Client: What surface does this nanobody cover on its target, a collagen alpha-1(XIV) chain-like protein?

Consultant: A face of strands and adjoining loops, with hydrophobic side chains among polar ones. All structures and outcomes here are computed, and none is measured.

Client: These are the sequences, each numbered sequentially rather than by an antibody scheme.

Target: MLSTEQIRWCLWAPLVLLALVSSFPSKAQGQVPAPRRLRFKVLSPSKLLASWKEPKGDFDSYLFLYNSIPGGQQREIIVSKSDTKVLITDYNPSKDYTVNVIAVSGSEQSRPLQGRHKG

Starting binder: QVKLEESGGGLVQAGRSLRLSCAASEHNYIILSMGWFRQAPGKERESVAVIRSFRGSTSYADSVKGRFTISRDNAKKTLYLQMNSLKPEDTAVYYCAAGNLIWGPYDSWGQGTQVTVSS

The predicted pose of the binder on its target:
Amino acid sequence: MLSTEQIRWCLWAPLVLLALVSSFPSKAQGQVPAPRRLRFKVLSPSKLLASWKEPKGDFDSYLFLYNSIPGGQQREIIVSKSDTKVLITDYNPSKDYTVNVIAVSGSEQSRPLQGRHKG
Amino acid sequence: QVKLEESGGGLVQAGRSLRLSCAASEHNYIILSMGWFRQAPGKERESVAVIRSFRGSTSYADSVKGRFTISRDNAKKTLYLQMNSLKPEDTAVYYCAAGNLIWGPYDSWGQGTQVTVSS
């Protein structure tokens, strides 16, 4: 039926087609996986530890946001991908804290992992 | 959605300065980017300057680089645009915008403040 040369070509051609199909499905990779399981621990009257689990998937770093309520301002901390904790050293135990952790990849972001700590 | 209120517009001679302010009044909304946009009569609205919660990143339109400075005061929940060396071409309605995406788009807009630069 097919010659040895035609058999090699036929086998090689399906591999090229499979590679092209694999390349096109990567268009769905624009969504950054979110961090998980935000937790708080009071270490002292001036220190609040926030911790989380890293996202399941690729990302570059975190944006960690916190705000004390009432009367606070939003604070913004860049966190390395290798870290999953932030120590808030300006903790005031009479205030509540809202925290958002966002994974960042290139010019894309995850949905925020949000939590609140009552003082 | 966050409520935004611009102020500081007015009539000014070319070569002089103005500072625009934009007060944000909602606390349940995560603001990850804010910006100033402008629309001159008969023209489309254009981006002027943007500031982001990630790395304090800023971007400027080429026509305003070196003359305008965007800044944010998180304690006052206020966005500023310092406009120096104003030109008649800067005459426009200036809009404040905010969003919960680091790189846009924006979902909250002010009503605008008129800036008129006379020669």

The first step is W103H in CDR3, where the tryptophan rests against target V104, S107 and E108. True or false: predicted binding weakens.

Consultant: True. Histidine keeps only target S107, probably because its smaller ring cannot span that patch.

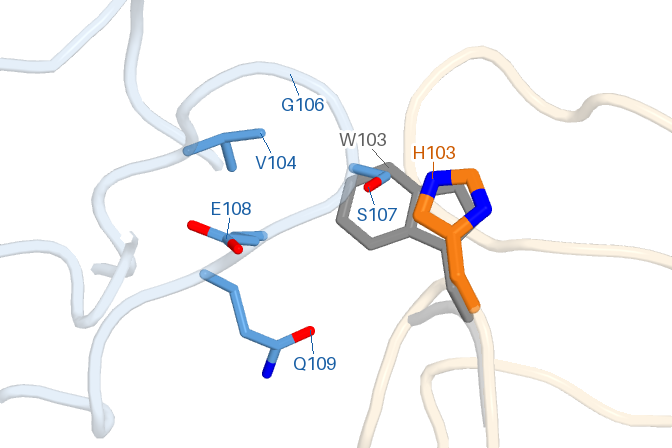
W103H near target V104, S107 and E108, with the old side chain gray, the new orange and target residues blue. Throughout, dashed lines are the polar contacts of just the one model drawn; the text follows the consensus of the predictions, so the two can differ.

Client: Consider L101N in CDR3, where leucine grazes target Q109. Does it raise, lower or preserve predicted binding?

Consultant: It preserves it. Asparagine also just brushes Q109, so leucine's hydrophobicity seems to contribute little. The starting design remains the incumbent, our best so far.

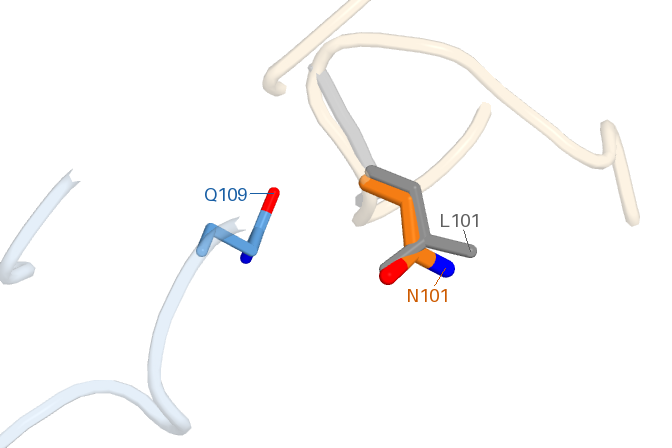
L101N beside target Q109.

Client: Binder L32, in CDR1, touches target I102. Binder L101 grazes target Q109, which binder I102 packs against and hydrogen-bonds through its backbone. With L32I+L101I+I102P, would binding strengthen?

Consultant: No, it is predicted to be far weaker, with no reliable placement. Proline lacks a backbone NH and might disrupt that bond, but it is not tested alone.

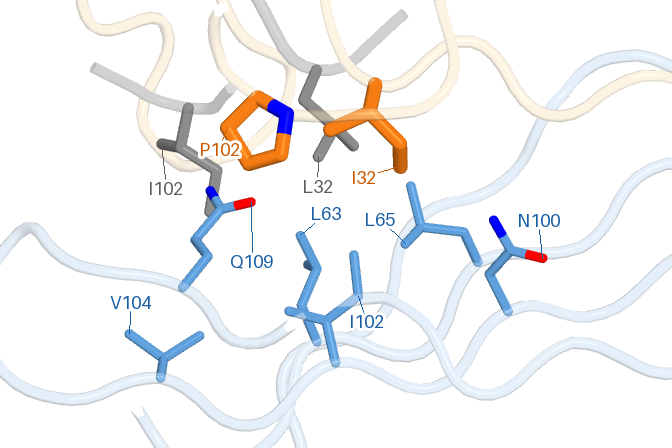
L32I and I102P near target L65, I102 and Q109.

Client: Tell me whether L101R, replacing that leucine at the edge of target Q109, improves affinity.

Consultant: Predicted affinity improves, making this the incumbent. Arginine barely reaches Q109 either, so its own contacts don't explain the gain. Elsewhere, binder I102 picks up target L63, while binder A75 stops packing against target Q73.

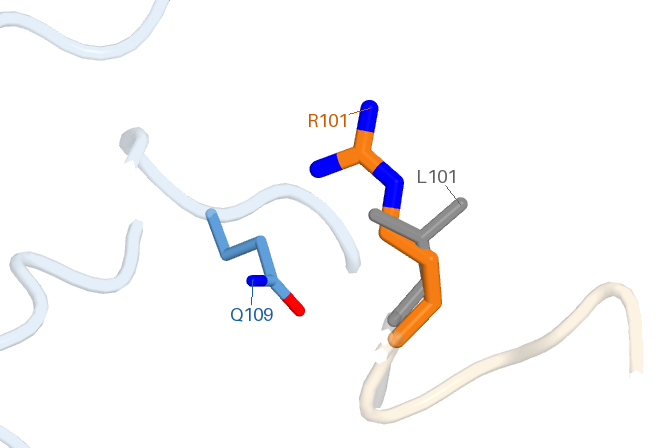
L101R beside target Q109.

Client: Next is I30M+R55Q+I102T. Binder I30, in CDR1, touches target N100 and P112; R55, in CDR2, touches target I78; binder I102 touches target L63 and Q109. True or false: predicted binding weakens.

Consultant: True, by a lot. Methionine adds target L65 and I102, and glutamine keeps I78. Threonine gains a hydrogen bond to Q109 but stops packing there and on L63. That lost packing may matter, though the mutations cannot be separated.

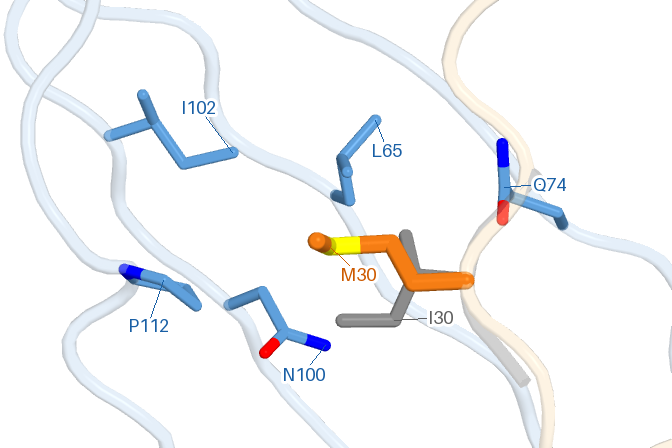
I30M among target L65, N100, I102 and P112, with the old binder overlaid on the new pose.

Client: Consider I31E+R55I+R101K. Binder I31 bonds through its backbone to target Q74, R55 leans on target I78, and R101 skims target Q109. What happens to binding?

Consultant: It falls sharply in the prediction. The binder finds no dependable pose, so contacts cannot identify a culprit.

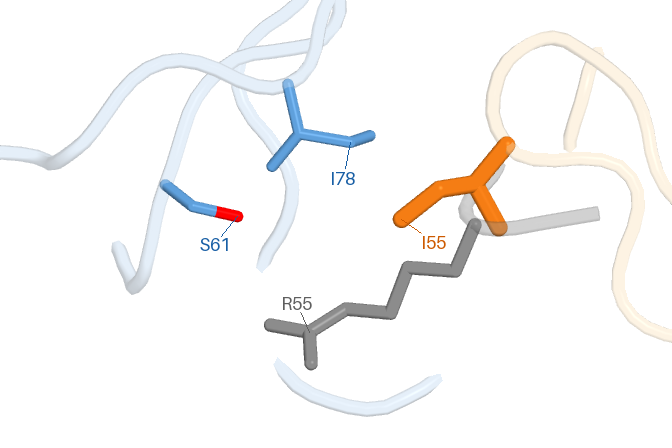
R55I near target S61 and I78, overlaid on the incumbent's pose.

Client: If the incumbent, now with R101, carried W103H at the tryptophan covering target V104, S107 and E108, would binding strengthen?

Consultant: No, it is predicted to weaken. Histidine again holds only S107, and binder I102 loses target L63. The larger ring appears useful in both backgrounds.

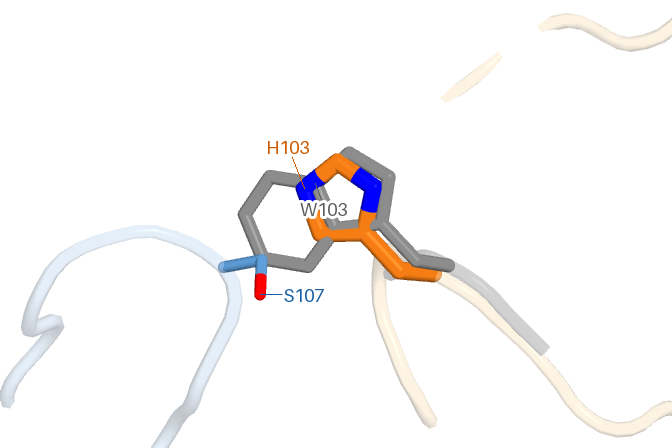
W103H beside target S107, with the old binder overlaid on the new pose.

Client: Binder L32, R55 and R101 meet target I102, I78 and, faintly, Q109, respectively. Does L32F+R55Q+R101N improve affinity?

Consultant: No, predicted affinity drops steeply, and the pose is uncertain. Phenylalanine may crowd the interface, but both arginines are also removed.

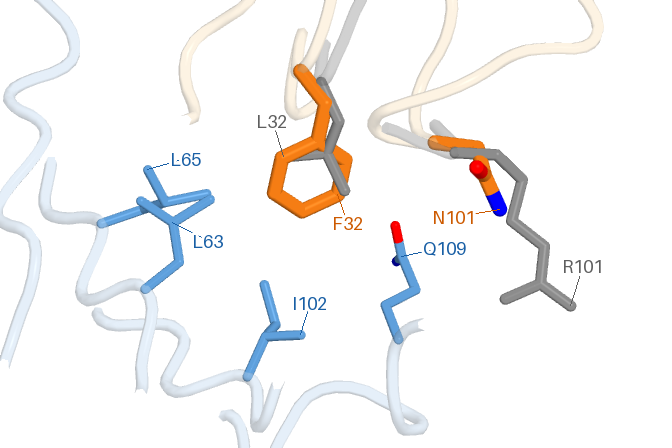
L32F and R101N near target L65, I102 and Q109.

Client: Take I30L+L32V+I102L. Binder I30 lies on target N100 and P112, L32 on target I102, and binder I102 on target L63 and Q109. True or false: predicted binding weakens.

Consultant: False; it strengthens, giving a new incumbent. Both leucines keep their predecessors' contacts, valine lightly touches target L65, I102 and Q109, and binder N100 gains a backbone hydrogen bond to Q109. The reshaped hydrophobic set may seat better, though no single mutation earns the credit.

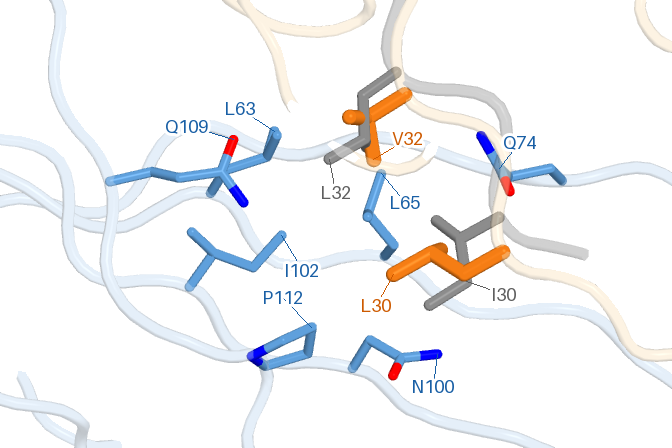
I30L and L32V near target L65, N100, I102 and P112.

Client: Consider L30V+I31V+R55K. Binder L30 contacts target N100 and P112, I31's backbone bonds to target Q74, and R55 contacts target I78. Is binding raised, lowered or preserved?

Consultant: Lowered, in the model. The Q74 bond survives, but V30 misses P112 and K55 scarcely reaches I78. Shorter side chains plausibly loosen the fit.

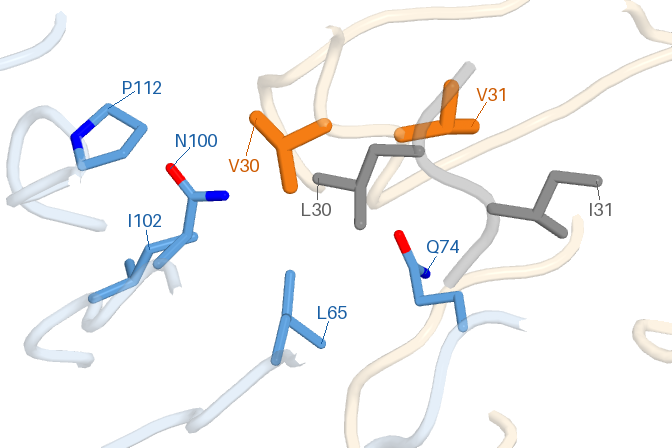
L30V and I31V near target Q74, N100 and P112.

Client: Binder N28, in CDR1, grazes target I69, and R52, in CDR2, has no stable partner. With N28R+R52N, would binding strengthen?

Consultant: Yes, it is predicted to, and this becomes the incumbent. R28 lies along I69 and forms a salt bridge with target D96, despite the like charge of target R116 nearby. N52 has no stable partner either. Binder E26 gains a hydrogen bond to target G71's backbone, while W103 leaves target V104 and E108. The bridge is a plausible cause, but R52N could contribute.

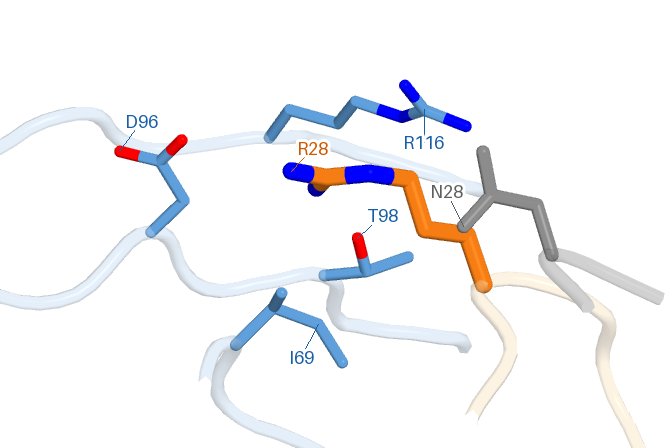
N28R near target I69, D96 and R116.

Client: Does R28F+L102P improve affinity? It replaces that bridging arginine and the leucine that packs and backbone-bonds against target Q109.

Consultant: No, predicted affinity plunges, leaving no trustworthy pose. Phenylalanine cannot form a salt bridge and proline constrains the backbone; either could be responsible.

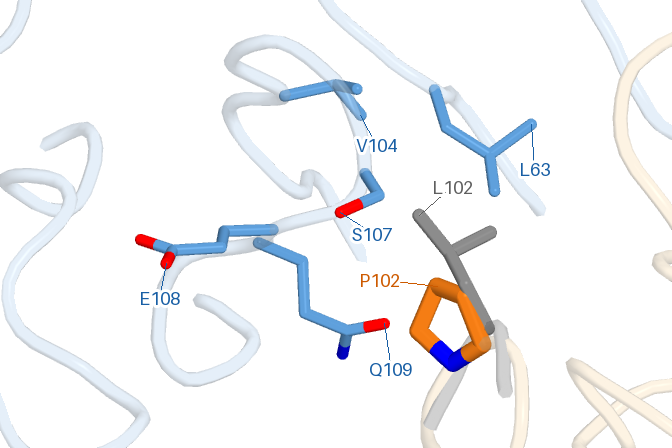
L102P near target L63, V104 and Q109, overlaid on the incumbent's pose.

Client: Binder S53, in CDR2, sits against target L63 and E76, hydrogen-bonding the latter. True or false: S53E weakens predicted binding.

Consultant: True, severely, and no pose is convincing. Glutamate likely brings too much bulk and a repelling charge next to E76.

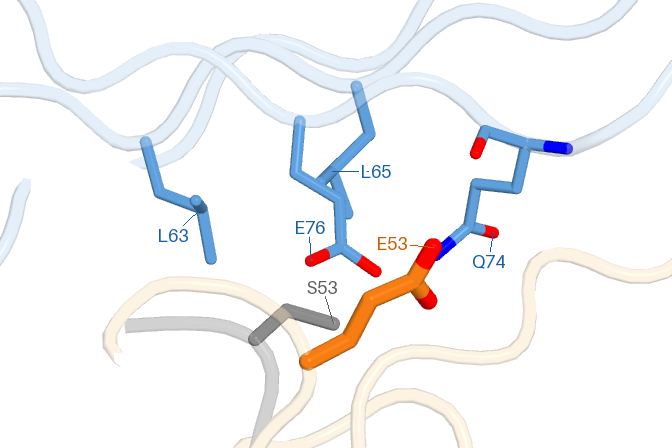
S53E near target L63 and E76, overlaid on the incumbent's pose.

Client: Consider V32G+F54N+L102I. Binder V32 skims target L63, L65, I102 and Q109; F54 covers target I78 and V104; L102 holds Q109. Which way does binding go?

Consultant: Far down, by prediction, without a settled pose. Isoleucine served at binder position 102 earlier, so I suspect the hydrophobic surface lost at 32 and 54.

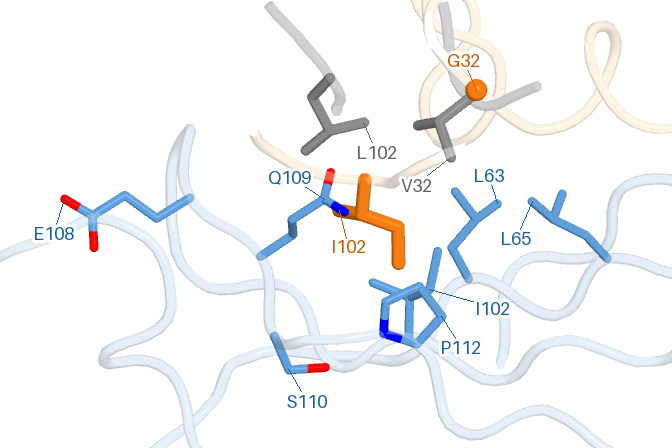
V32G and L102I near target L63, L65 and Q109, overlaid on the incumbent's pose.

Client: If the binder carried R55W, where arginine lies against target I78, would binding strengthen?

Consultant: No, it is expected to weaken. Tryptophan still packs on I78, but binder N74 loses its bond to target Q74's backbone. Covering I78 is apparently not enough.

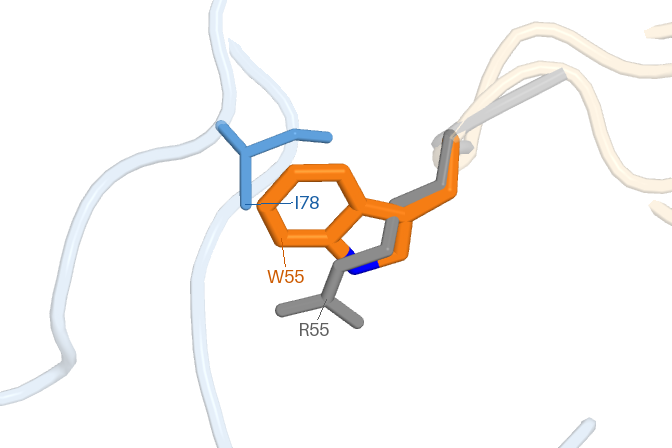
R55W beside target I78.

Client: Does I31T+V32L improve affinity? Binder I31 has its backbone bond to target Q74, and V32 its light contacts around target I102.

Consultant: No, modelled affinity drops. L32 packs on target I102, but T31 loses the Q74 bond, and binder E26 and R28 slip from target G71 and I69. The pair may shift CDR1.

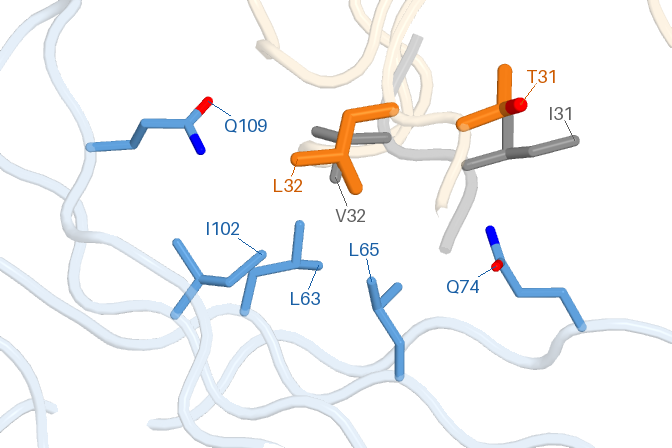
I31T and V32L near target Q74 and I102.

Client: Now R28W+R55K, replacing the arginine on target I69 and D96 and the one on target I78. True or false: predicted binding weakens.

Consultant: True. Lysine keeps I78, but tryptophan finds no lasting contact, and binder E26 loses target G71. The missing salt bridge is a likely, unisolated cause.

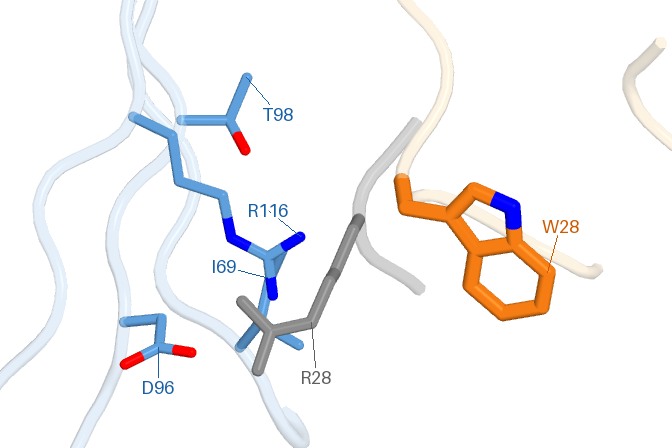
R28W near target I69, D96 and R116.

Client: Consider R55E, again at the arginine against target I78. Does it raise, lower or preserve binding?

Consultant: It lowers predicted binding greatly. Glutamate hardly touches I78, and binder N74 and A75 lose hydrogen bonds to target Q73, Q74 and E76. Negative charge may be unwelcome near E76, although the tryptophan result suggests shape could matter too.

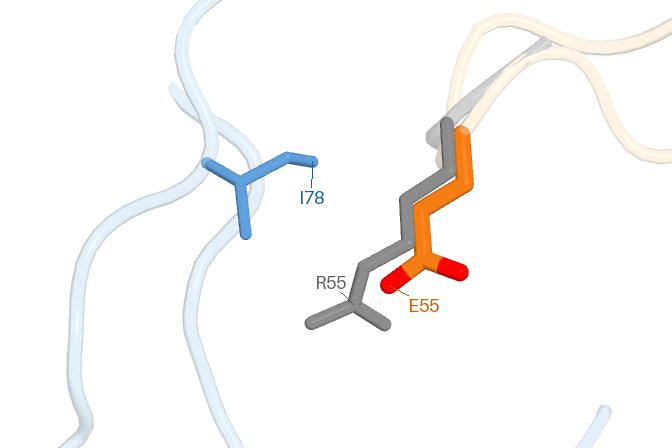
R55E beside target I78.

Client: Which design comes out best?

Consultant: The one carrying N28R+I30L+L32V+R52N+L101R+I102L. It is predicted to bind far better than the start, with a confidently modelled interface.

Its sequence: QVKLEESGGGLVQAGRSLRLSCAASEHRYLIVSMGWFRQAPGKERESVAVINSFRGSTSYADSVKGRFTISRDNAKKTLYLQMNSLKPEDTAVYYCAAGNRLWGPYDSWGQGTQVTVSS

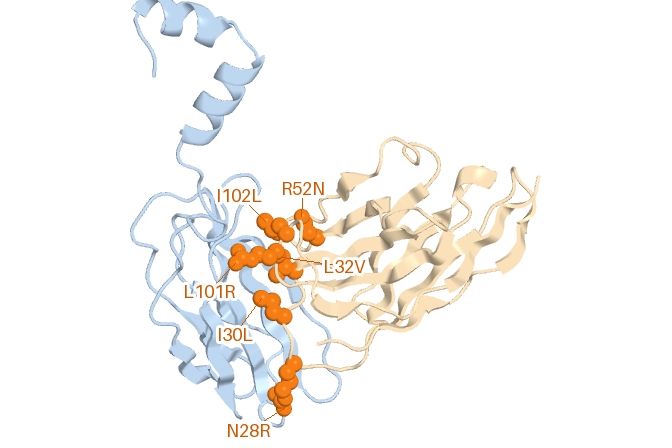
The final complex, target pale blue and binder pale orange, with side chains changed from the start as orange spheres.

Client: What does this target want from a binder?

Consultant: The predictions favor hydrophobic side chains over its strands: binder L30 on target L65 and P112, F54 on target I78 and V104, and a modest valine at 32. They favor binder R28 reaching target D96, and a small, polar S53 at target E76, which also pairs with framework R72. In CDR3, they favor R101 and L102 beside target Q109, and tryptophan over histidine at 103. Backbone hydrogen bonds to target Q74 and Q109 complete the fit.

They argue most clearly against glutamate at binder positions 53 and 55, and no replacement for R55 appears in an improved design. Proline at 102, aromatics at 28 and the loss of F54 also look risky, though each is seen only alongside other mutations.